The target is a HIT (histidine triad) family protein from Mollicutes. The site lies near its N-terminus, where a short helix and the loop after it combine with two later loops to present isoleucines, a proline and a tyrosine among polar groups.

Target sequence: MDCIFCKIINNEIPSYKVYENDSVYSFLDIQPASEGHCVVIPKKHFKNFSECDDKYLQEIAIAKKQIVKILKDKLDPKGFNYLSNQEAIAGQSVFHYHEHIIPKYKENEGFNLSANRVEMKDVQSVYESLK

Starting binder, a helical minibinder of 81 residues: GLADLSRPEKVVRAQQYIANVDEEFARDADEEPEAVADILSLLPRKYLEYMRKKLEEYLEEHPDSEGARRRREIVRELLAQ

Predicted starting complex, target first:
Amino acid sequence: MDCIFCKIINNEIPSYKVYENDSVYSFLDIQPASEGHCVVIPKKHFKNFSECDDKYLQEIAIAKKQIVKILKDKLDPKGFNYLSNQEAIAGQSVFHYHEHIIPKYKENEGFNLSANRVEMKDVQSVYESLK
Amino acid sequence: GLADLSRPEKVVRAQQYIANVDEEFARDADEEPEAVADILSLLPRKYLEYMRKKLEEYLEEHPDSEGARRRREIVRELLAQ
Repeated sequence: MDCIFCKIINNEIPSYKVYENDSVYSFLDIQPASEGHCVVIPKKHFKNFSECDDKYLQEIAIAKKQIVKILKDKLDPKGFNYLSNQEAIAGQSVFHYHEHIIPKYKENEGFNLSANRVEMKDVQSVYESLK
Repeated sequence: GLADLSRPEKVVRAQQYIANVDEEFARDADEEPEAVADILSLLPRKYLEYMRKKLEEYLEEHPDSEGARRRREIVRELLAQ
């Protein structure tokens, strides 16, 4: 497997480990948006969120709570963003499912949310399309 | 060129260099060594140390590889900073 995250899990490539259990591995992002920015990955290879087995999704969610406790205790951030990118168009560059935990310390610093709104159908019309 | 990549694109390229996928590190270092150094400068030290170790191992088996020597020098210069 030529996946860098699989190699990290197998100790073939080093990482700055934050947390590990039987199902989950977490390490600091190589180009963090903020102090303590880390990724959380299943120890089995799944391409993205949609392909990840439910067991691993559950373990990831639980591990994220533990990792947040560590980050709160050690770094005292004021908030967090959670992000998973699916497909290259959404910014996915490593095709091993991963969740970002991004600490926030001040408004307009680190990771900032924005939207480039375009013309779109109204909310009622979209709702009808989903039925 | 590599100098025109956005910061997120440079991070992707750096990850590919760590994984040594499809010989991209070798090709890019031969063609645009200064741009490669800029991309690698984004990496935390532990990853640069890993890359140096792998290049040194490769050179033990391939002592005449001028390309691997050039790549090792790029990594060594970054580690010396």

Nothing here is measured experimentally: all structures and binding effects are computational predictions.

At the start, the binder's first helix lays Val11, Val12, Gln15 and Ile18 across the target's Ile4, Ile13, Ile30, Gln31 and Ser93. Binder Leu42 meets target Gln31, while binder Pro44, Lys46, Tyr47 and Tyr50 cover target residues Ile13 to Tyr16 and Ile30. Each mutant is built from, and compared with, the best design so far.

The first mutant, R7L with V11A and L42F, is disfavored by the calculation. Binder Ala11 still reaches target Gln31 but loses valine's contact with Ile30, while Phe42 packs on Gln31 as leucine did and Leu7 remains marginal. The pose shifts, perhaps because the smaller residue at 11 gives less hydrophobic support.

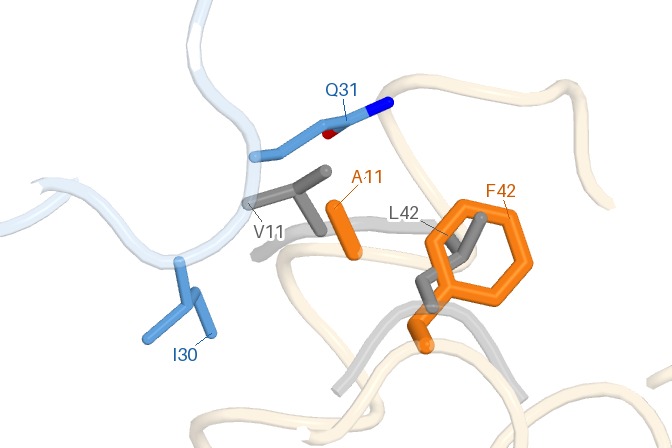
L42F and V11A beside target Ile30 and Gln31, with old side chains in gray, new ones in orange and target residues in blue. Only one of the repeated predictions is pictured each time, with dashes for its possible hydrogen bonds; the description keeps to bonds found in a majority of the models.

With R7N and K46Q, predicted affinity falls sharply, and no reliable binding mode emerges. Binder Arg7 only grazed target Gln31, but Lys46 lay along the target's Pro14 and Tyr16 and hydrogen-bonded to the Ser15 backbone. Glutamine's shorter nonpolar stem may cover that patch poorly, though the two mutations cannot be separated.

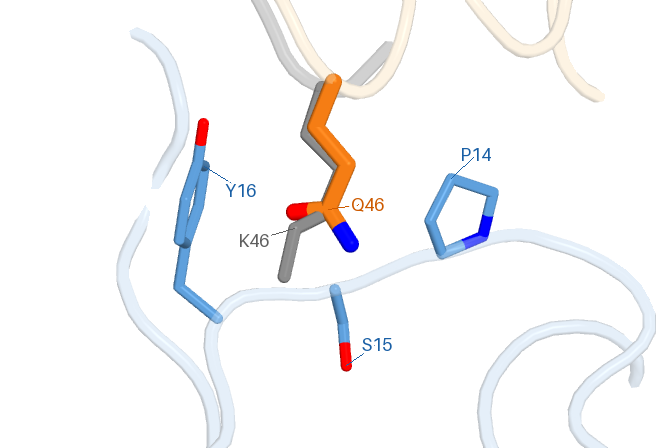
K46Q near target Pro14, Ser15 and Tyr16.

Combining I18R, A19I and L42F is strongly disfavored, leaving the binder's placement uncertain. Binder Ile18, in the first helix, sat against the target's Ile4 and Ile13, where an arginine would bring charge to a greasy surface. The bulkier Ile19 could also crowd a spot that alanine only brushed.

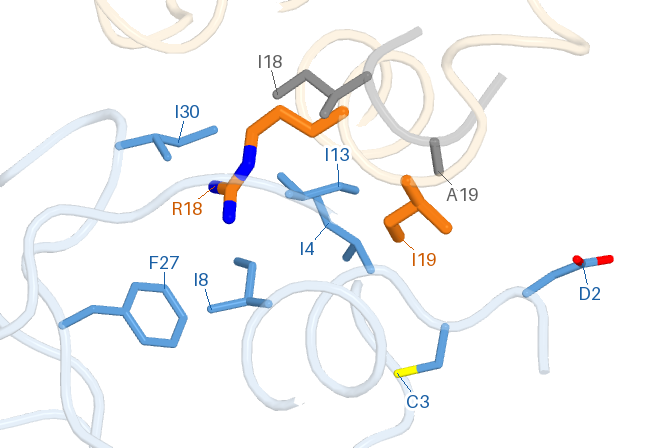
I18R and A19I laid onto the earlier pose, with target residues including Ile4, Ile8 and Ile13.

For K46M, Y50F and R71Q, predicted affinity rises. In the binder's fourth helix, Met46 gives up lysine's hydrogen bonds but packs along target Pro14, Ser15 and Tyr16. Phe50 keeps the target's Ile13 and Pro14 and adds Glu12, and binder Tyr47 gains a hydrogen bond to the Pro14 backbone. Gln71 is away from the interface. Nonpolar packing plausibly suits this loop, and all three mutations carry forward.

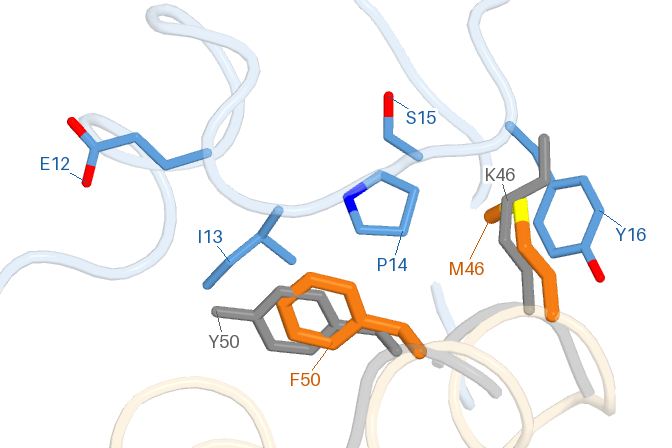
K46M and Y50F along the target stretch from Glu12 to Tyr16.

Next come A19Y, P44F and F50W, which the calculation disfavors heavily. No dependable pose results. Binder Ala19 was nestled against target Ile4, the loop residue Pro44 against Tyr16 and Ile30, and Phe50 against the Pro14 stretch. All three replacements are larger, so crowding is a reasonable guess.

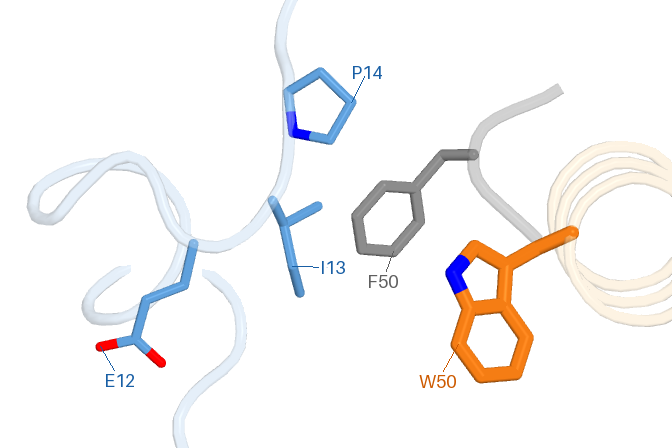
F50W laid onto the earlier pose, beside target Glu12, Ile13 and Pro14.

Predicted affinity falls with R7N and L42E. In the best design so far, binder Arg7 and the Leu42 backbone both hydrogen-bond to target Gln31. Asn7 no longer reaches the target, and Glu42 hardly meets it. The pose moves and sheds packing on the target's Ile4, Ile13 and Ile30, suggesting that the hold on Gln31 helps position the rest.

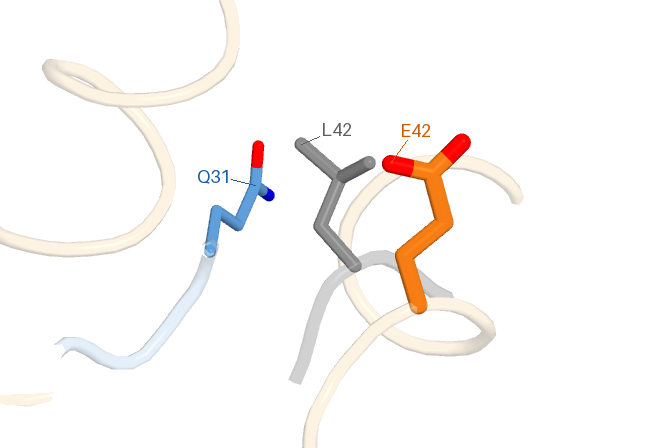
L42E next to target Gln31.

The mutant carrying Q15G, L42N and F50L takes a steep drop in predicted affinity and has no well-defined pose. Binder Gln15 spanned the target's Ile4 and Ile30; glycine removes that side chain and tends to destabilize a helix. Asn42 and Leu50 also offer less nonpolar surface toward the target's Gln31 and Pro14, respectively.

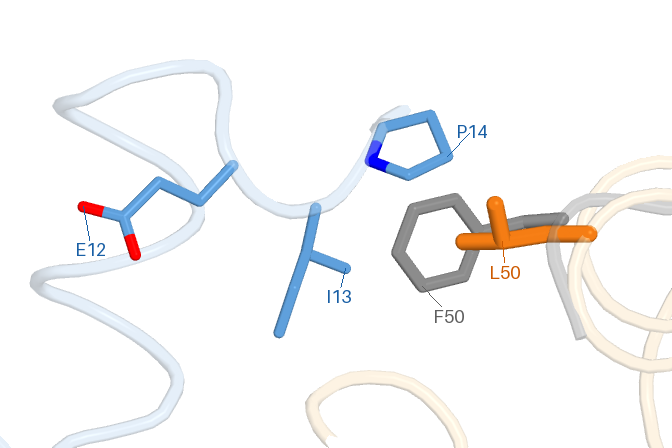
F50L near target Glu12, Ile13 and Pro14.

V12T, R45K and Y47R together are strongly disfavored, and the complex cannot be modelled reliably. Binder positions 12 and 45 were peripheral, whereas Tyr47 contacted the target's Ile13, Pro14, Tyr16 and Ile30. Exchanging that ring for a flexible, charged chain in a mostly hydrophobic spot is the likeliest cause.

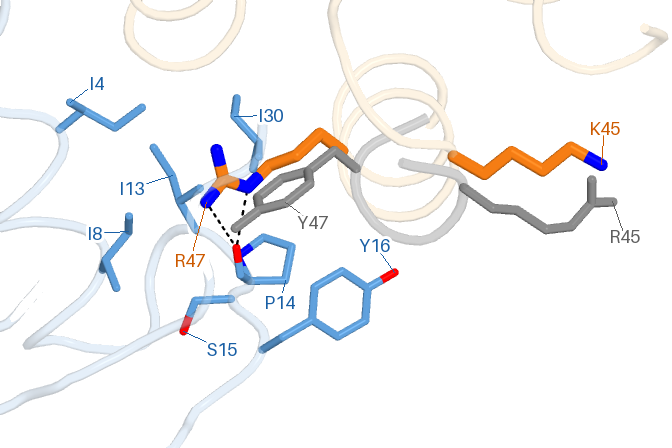
Y47R and R45K, with target residues including Ile13, Pro14, Tyr16 and Ile30.

The calculation favors A3S, I18V and Y47H. Binder His47 keeps the hydrogen bond to the target's Pro14 backbone and the packing on Pro14 and Tyr16, but lets go of Ile13 and Ile30. Val18 largely withdraws from the target, Ser3 makes no lasting contact, and binder Val12 regains a contact with target Ser93. Smaller side chains may let the helices seat better, although the contacts do not clearly explain the gain. This becomes the best design so far.

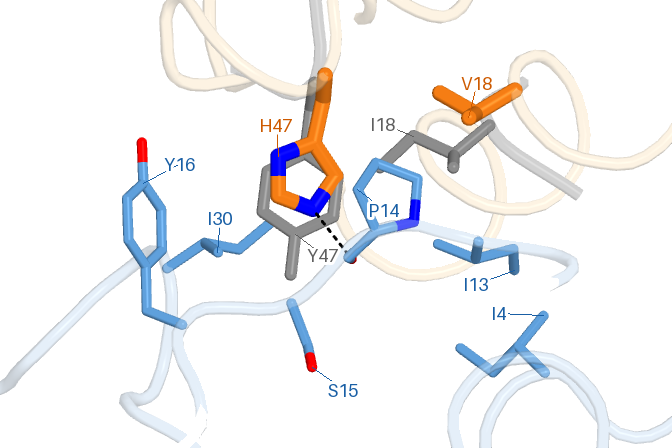
Y47H and I18V, with target residues including Ile4, Ile13, Pro14 and Tyr16.

Introducing V11L, A19D and M46F makes predicted affinity fall steeply, with no trustworthy pose. Asp19 puts a charge where the binder's alanine touched target Ile13. Leu11 and Phe46 stay hydrophobic but change the shapes that fitted the target's Ile30 and Gln31, and its Pro14 and Tyr16. Any of these could be responsible.

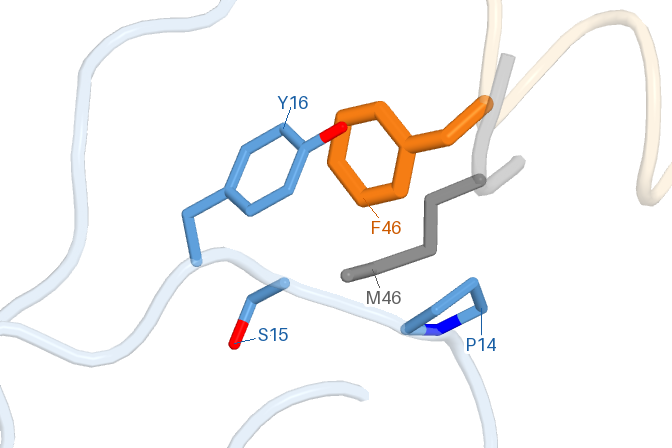
M46F beside target Pro14, Ser15 and Tyr16.

R7Q, L43A and F50A make a mutant that is disfavored. Binder Gln7 preserves the hydrogen bond to target Gln31, and Ala50 still touches Pro14, but Ala43 loses leucine's faint contact with Ile30. Despite some new contacts elsewhere, binder Pro44 and His47 both come off target Tyr16, and Leu42 stops packing on Gln31. Trimming two large side chains may loosen the fit.

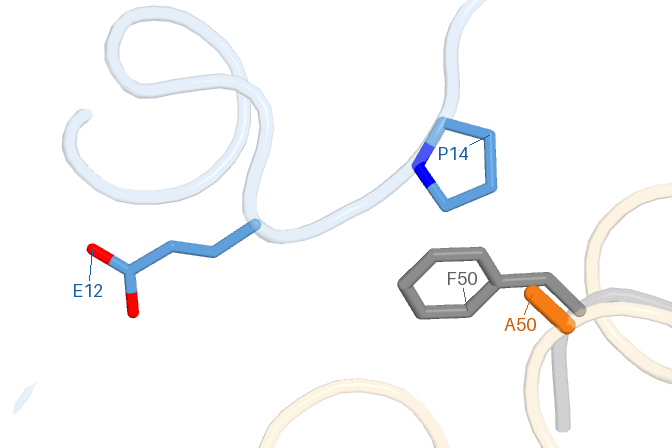
F50A near target Glu12 and Pro14.

Changing the binder loop with L43F and P44A brings a large fall in predicted affinity and an unresolved binding mode. Pro44 rested on the target's Tyr16 and Ile30, and proline also restrains the backbone just before the fourth helix. Alanine would weaken both roles, while Phe43 adds bulk where leucine only skimmed target Ile30.

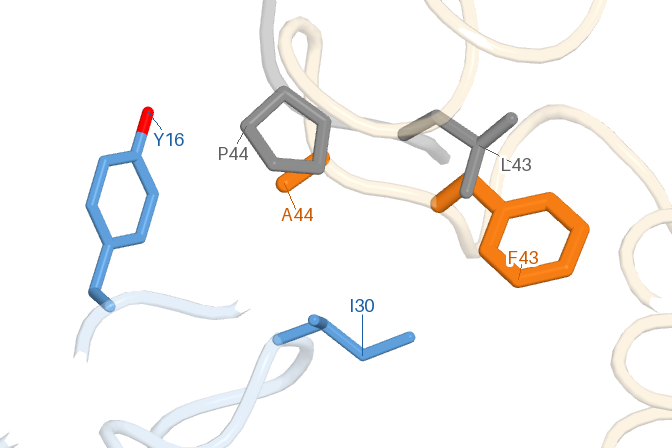
P44A and L43F beside target Tyr16 and Ile30.

In the first helix, V12T, Q16K and V18F are heavily disfavored, and no convincing pose is found. Thr12 adds a hydroxyl where the binder's valine packed on target Ile4 and Ser93. Binder positions 16 and 18 made only glancing contacts, so the new charge or the large ring might also be hard to accommodate.

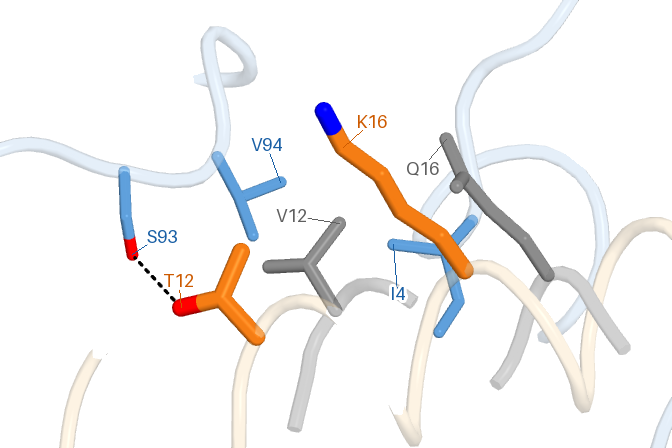
V12T and Q16K near target Ile4, Ser93 and Val94.

Predicted affinity falls a long way with V12K and F50Y. Binder Tyr50 reaches the target's Glu12 and Ile13 as well as Pro14, but Lys12 keeps only Ser93 and loses Ile4. Packing also disappears between binder Val11, Leu42 and Pro44 and target Ile30, Gln31 and Tyr16, respectively. Since tyrosine at 50 was tolerated in the starting design, the lysine is the stronger suspect.

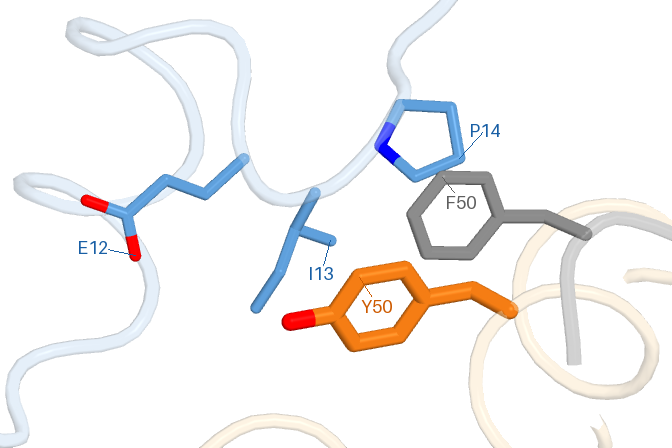
F50Y beside target Glu12, Ile13 and Pro14.

The calculation strongly disfavors E24Q, M46R and H47E. Binder Arg46 retains packing on target Pro14 and Tyr16 and adds a hydrogen bond to the Ser15 backbone. Glu47, however, loses Tyr16 and the bond to Pro14, probably because a carboxylate cannot donate a hydrogen bond to a backbone carbonyl as histidine can. Gln24 stays clear of the target.

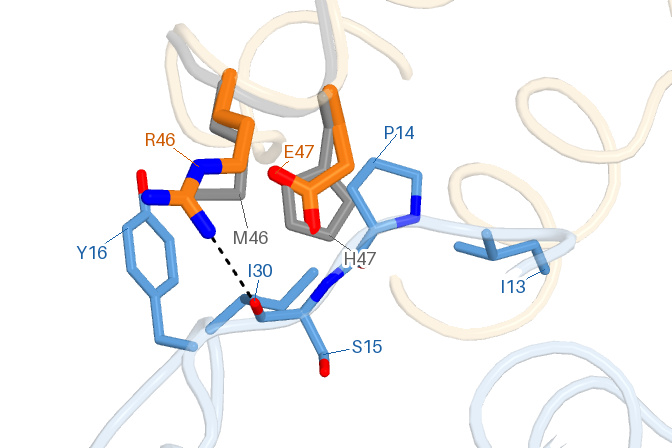
M46R and H47E, with target Ile13 to Tyr16 and Ile30.

With D28E and E57K, predicted affinity rises. Neither position, in the binder's second and fourth helices, touches the target consistently before or after. Binder Met46 picks up target Ser15 while His47 loses Tyr16, which does little to explain the result. An indirect effect on helix stability or charge is possible, and both mutations are kept.

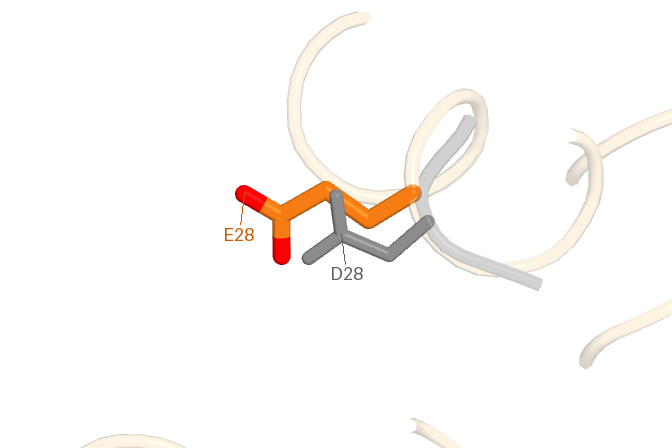
D28E, with no target residue close enough to be drawn.

Pairing Q16Y with F50R is disfavored. Binder Tyr16 gains packing on the target's Met1, Asp2 and Ile4, plus a hydrogen bond to the Asp2 backbone. Arg50 bonds to the target's Asn11 backbone and keeps Pro14 but loses Glu12, and binder Asn20 loses its bond to target Lys7. The new contacts, around a probably mobile terminus and a loop edge, apparently do not make up for the losses.

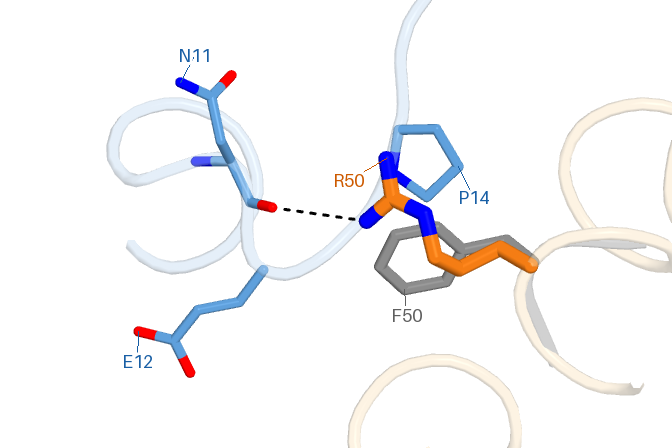
F50R near target Asn11, Glu12 and Pro14.

The best design overall carries A3S, I18V, D28E, K46M, Y47H, Y50F, E57K and R71Q. The calculation favors it over the start by a wide margin and models its interface with confidence.

Final sequence: GLSDLSRPEKVVRAQQYVANVDEEFAREADEEPEAVADILSLLPRMHLEFMRKKLEKYLEEHPDSEGARRQREIVRELLAQ

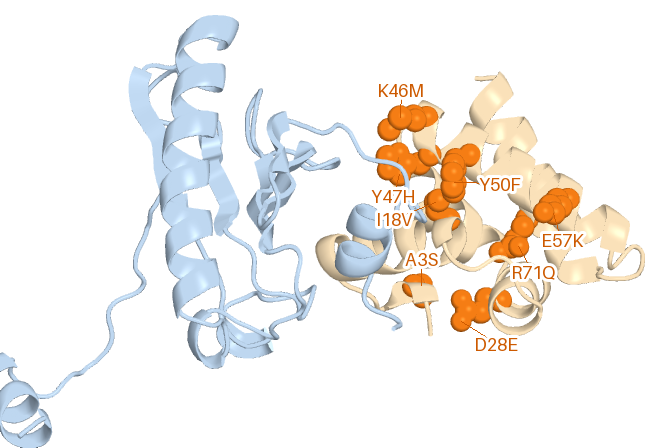
The final complex, with the target in pale blue, the binder in pale orange and side chains that differ from the start as orange spheres.

For this target, the predictions favor close-fitting, uncharged side chains along the Glu12 to Tyr16 loop. On the binder, that means a rigid proline at 44, a flexible methionine at 46, a ring at 47 that can donate a hydrogen bond to the target's Pro14 backbone, and phenylalanine at 50. In the first helix, they favor compact Val11, Val12 and Ala19, with Gln15 lying across the target's Ile4, Ile13 and Ile30. Hydrogen bonds secure the edges, from binder Arg7 and the Leu42 backbone to target Gln31, and from binder Asn20 to target Lys7.

The predictions argue against charge at binder positions 12, 18, 19 and 47, extra bulk at 18, 19 and 44, and replacing Leu42 or Pro44. They also show that added contacts need not improve a design. Because every mutant changes several residues, these preferences are inferred from combinations and remain uncertain for any single position.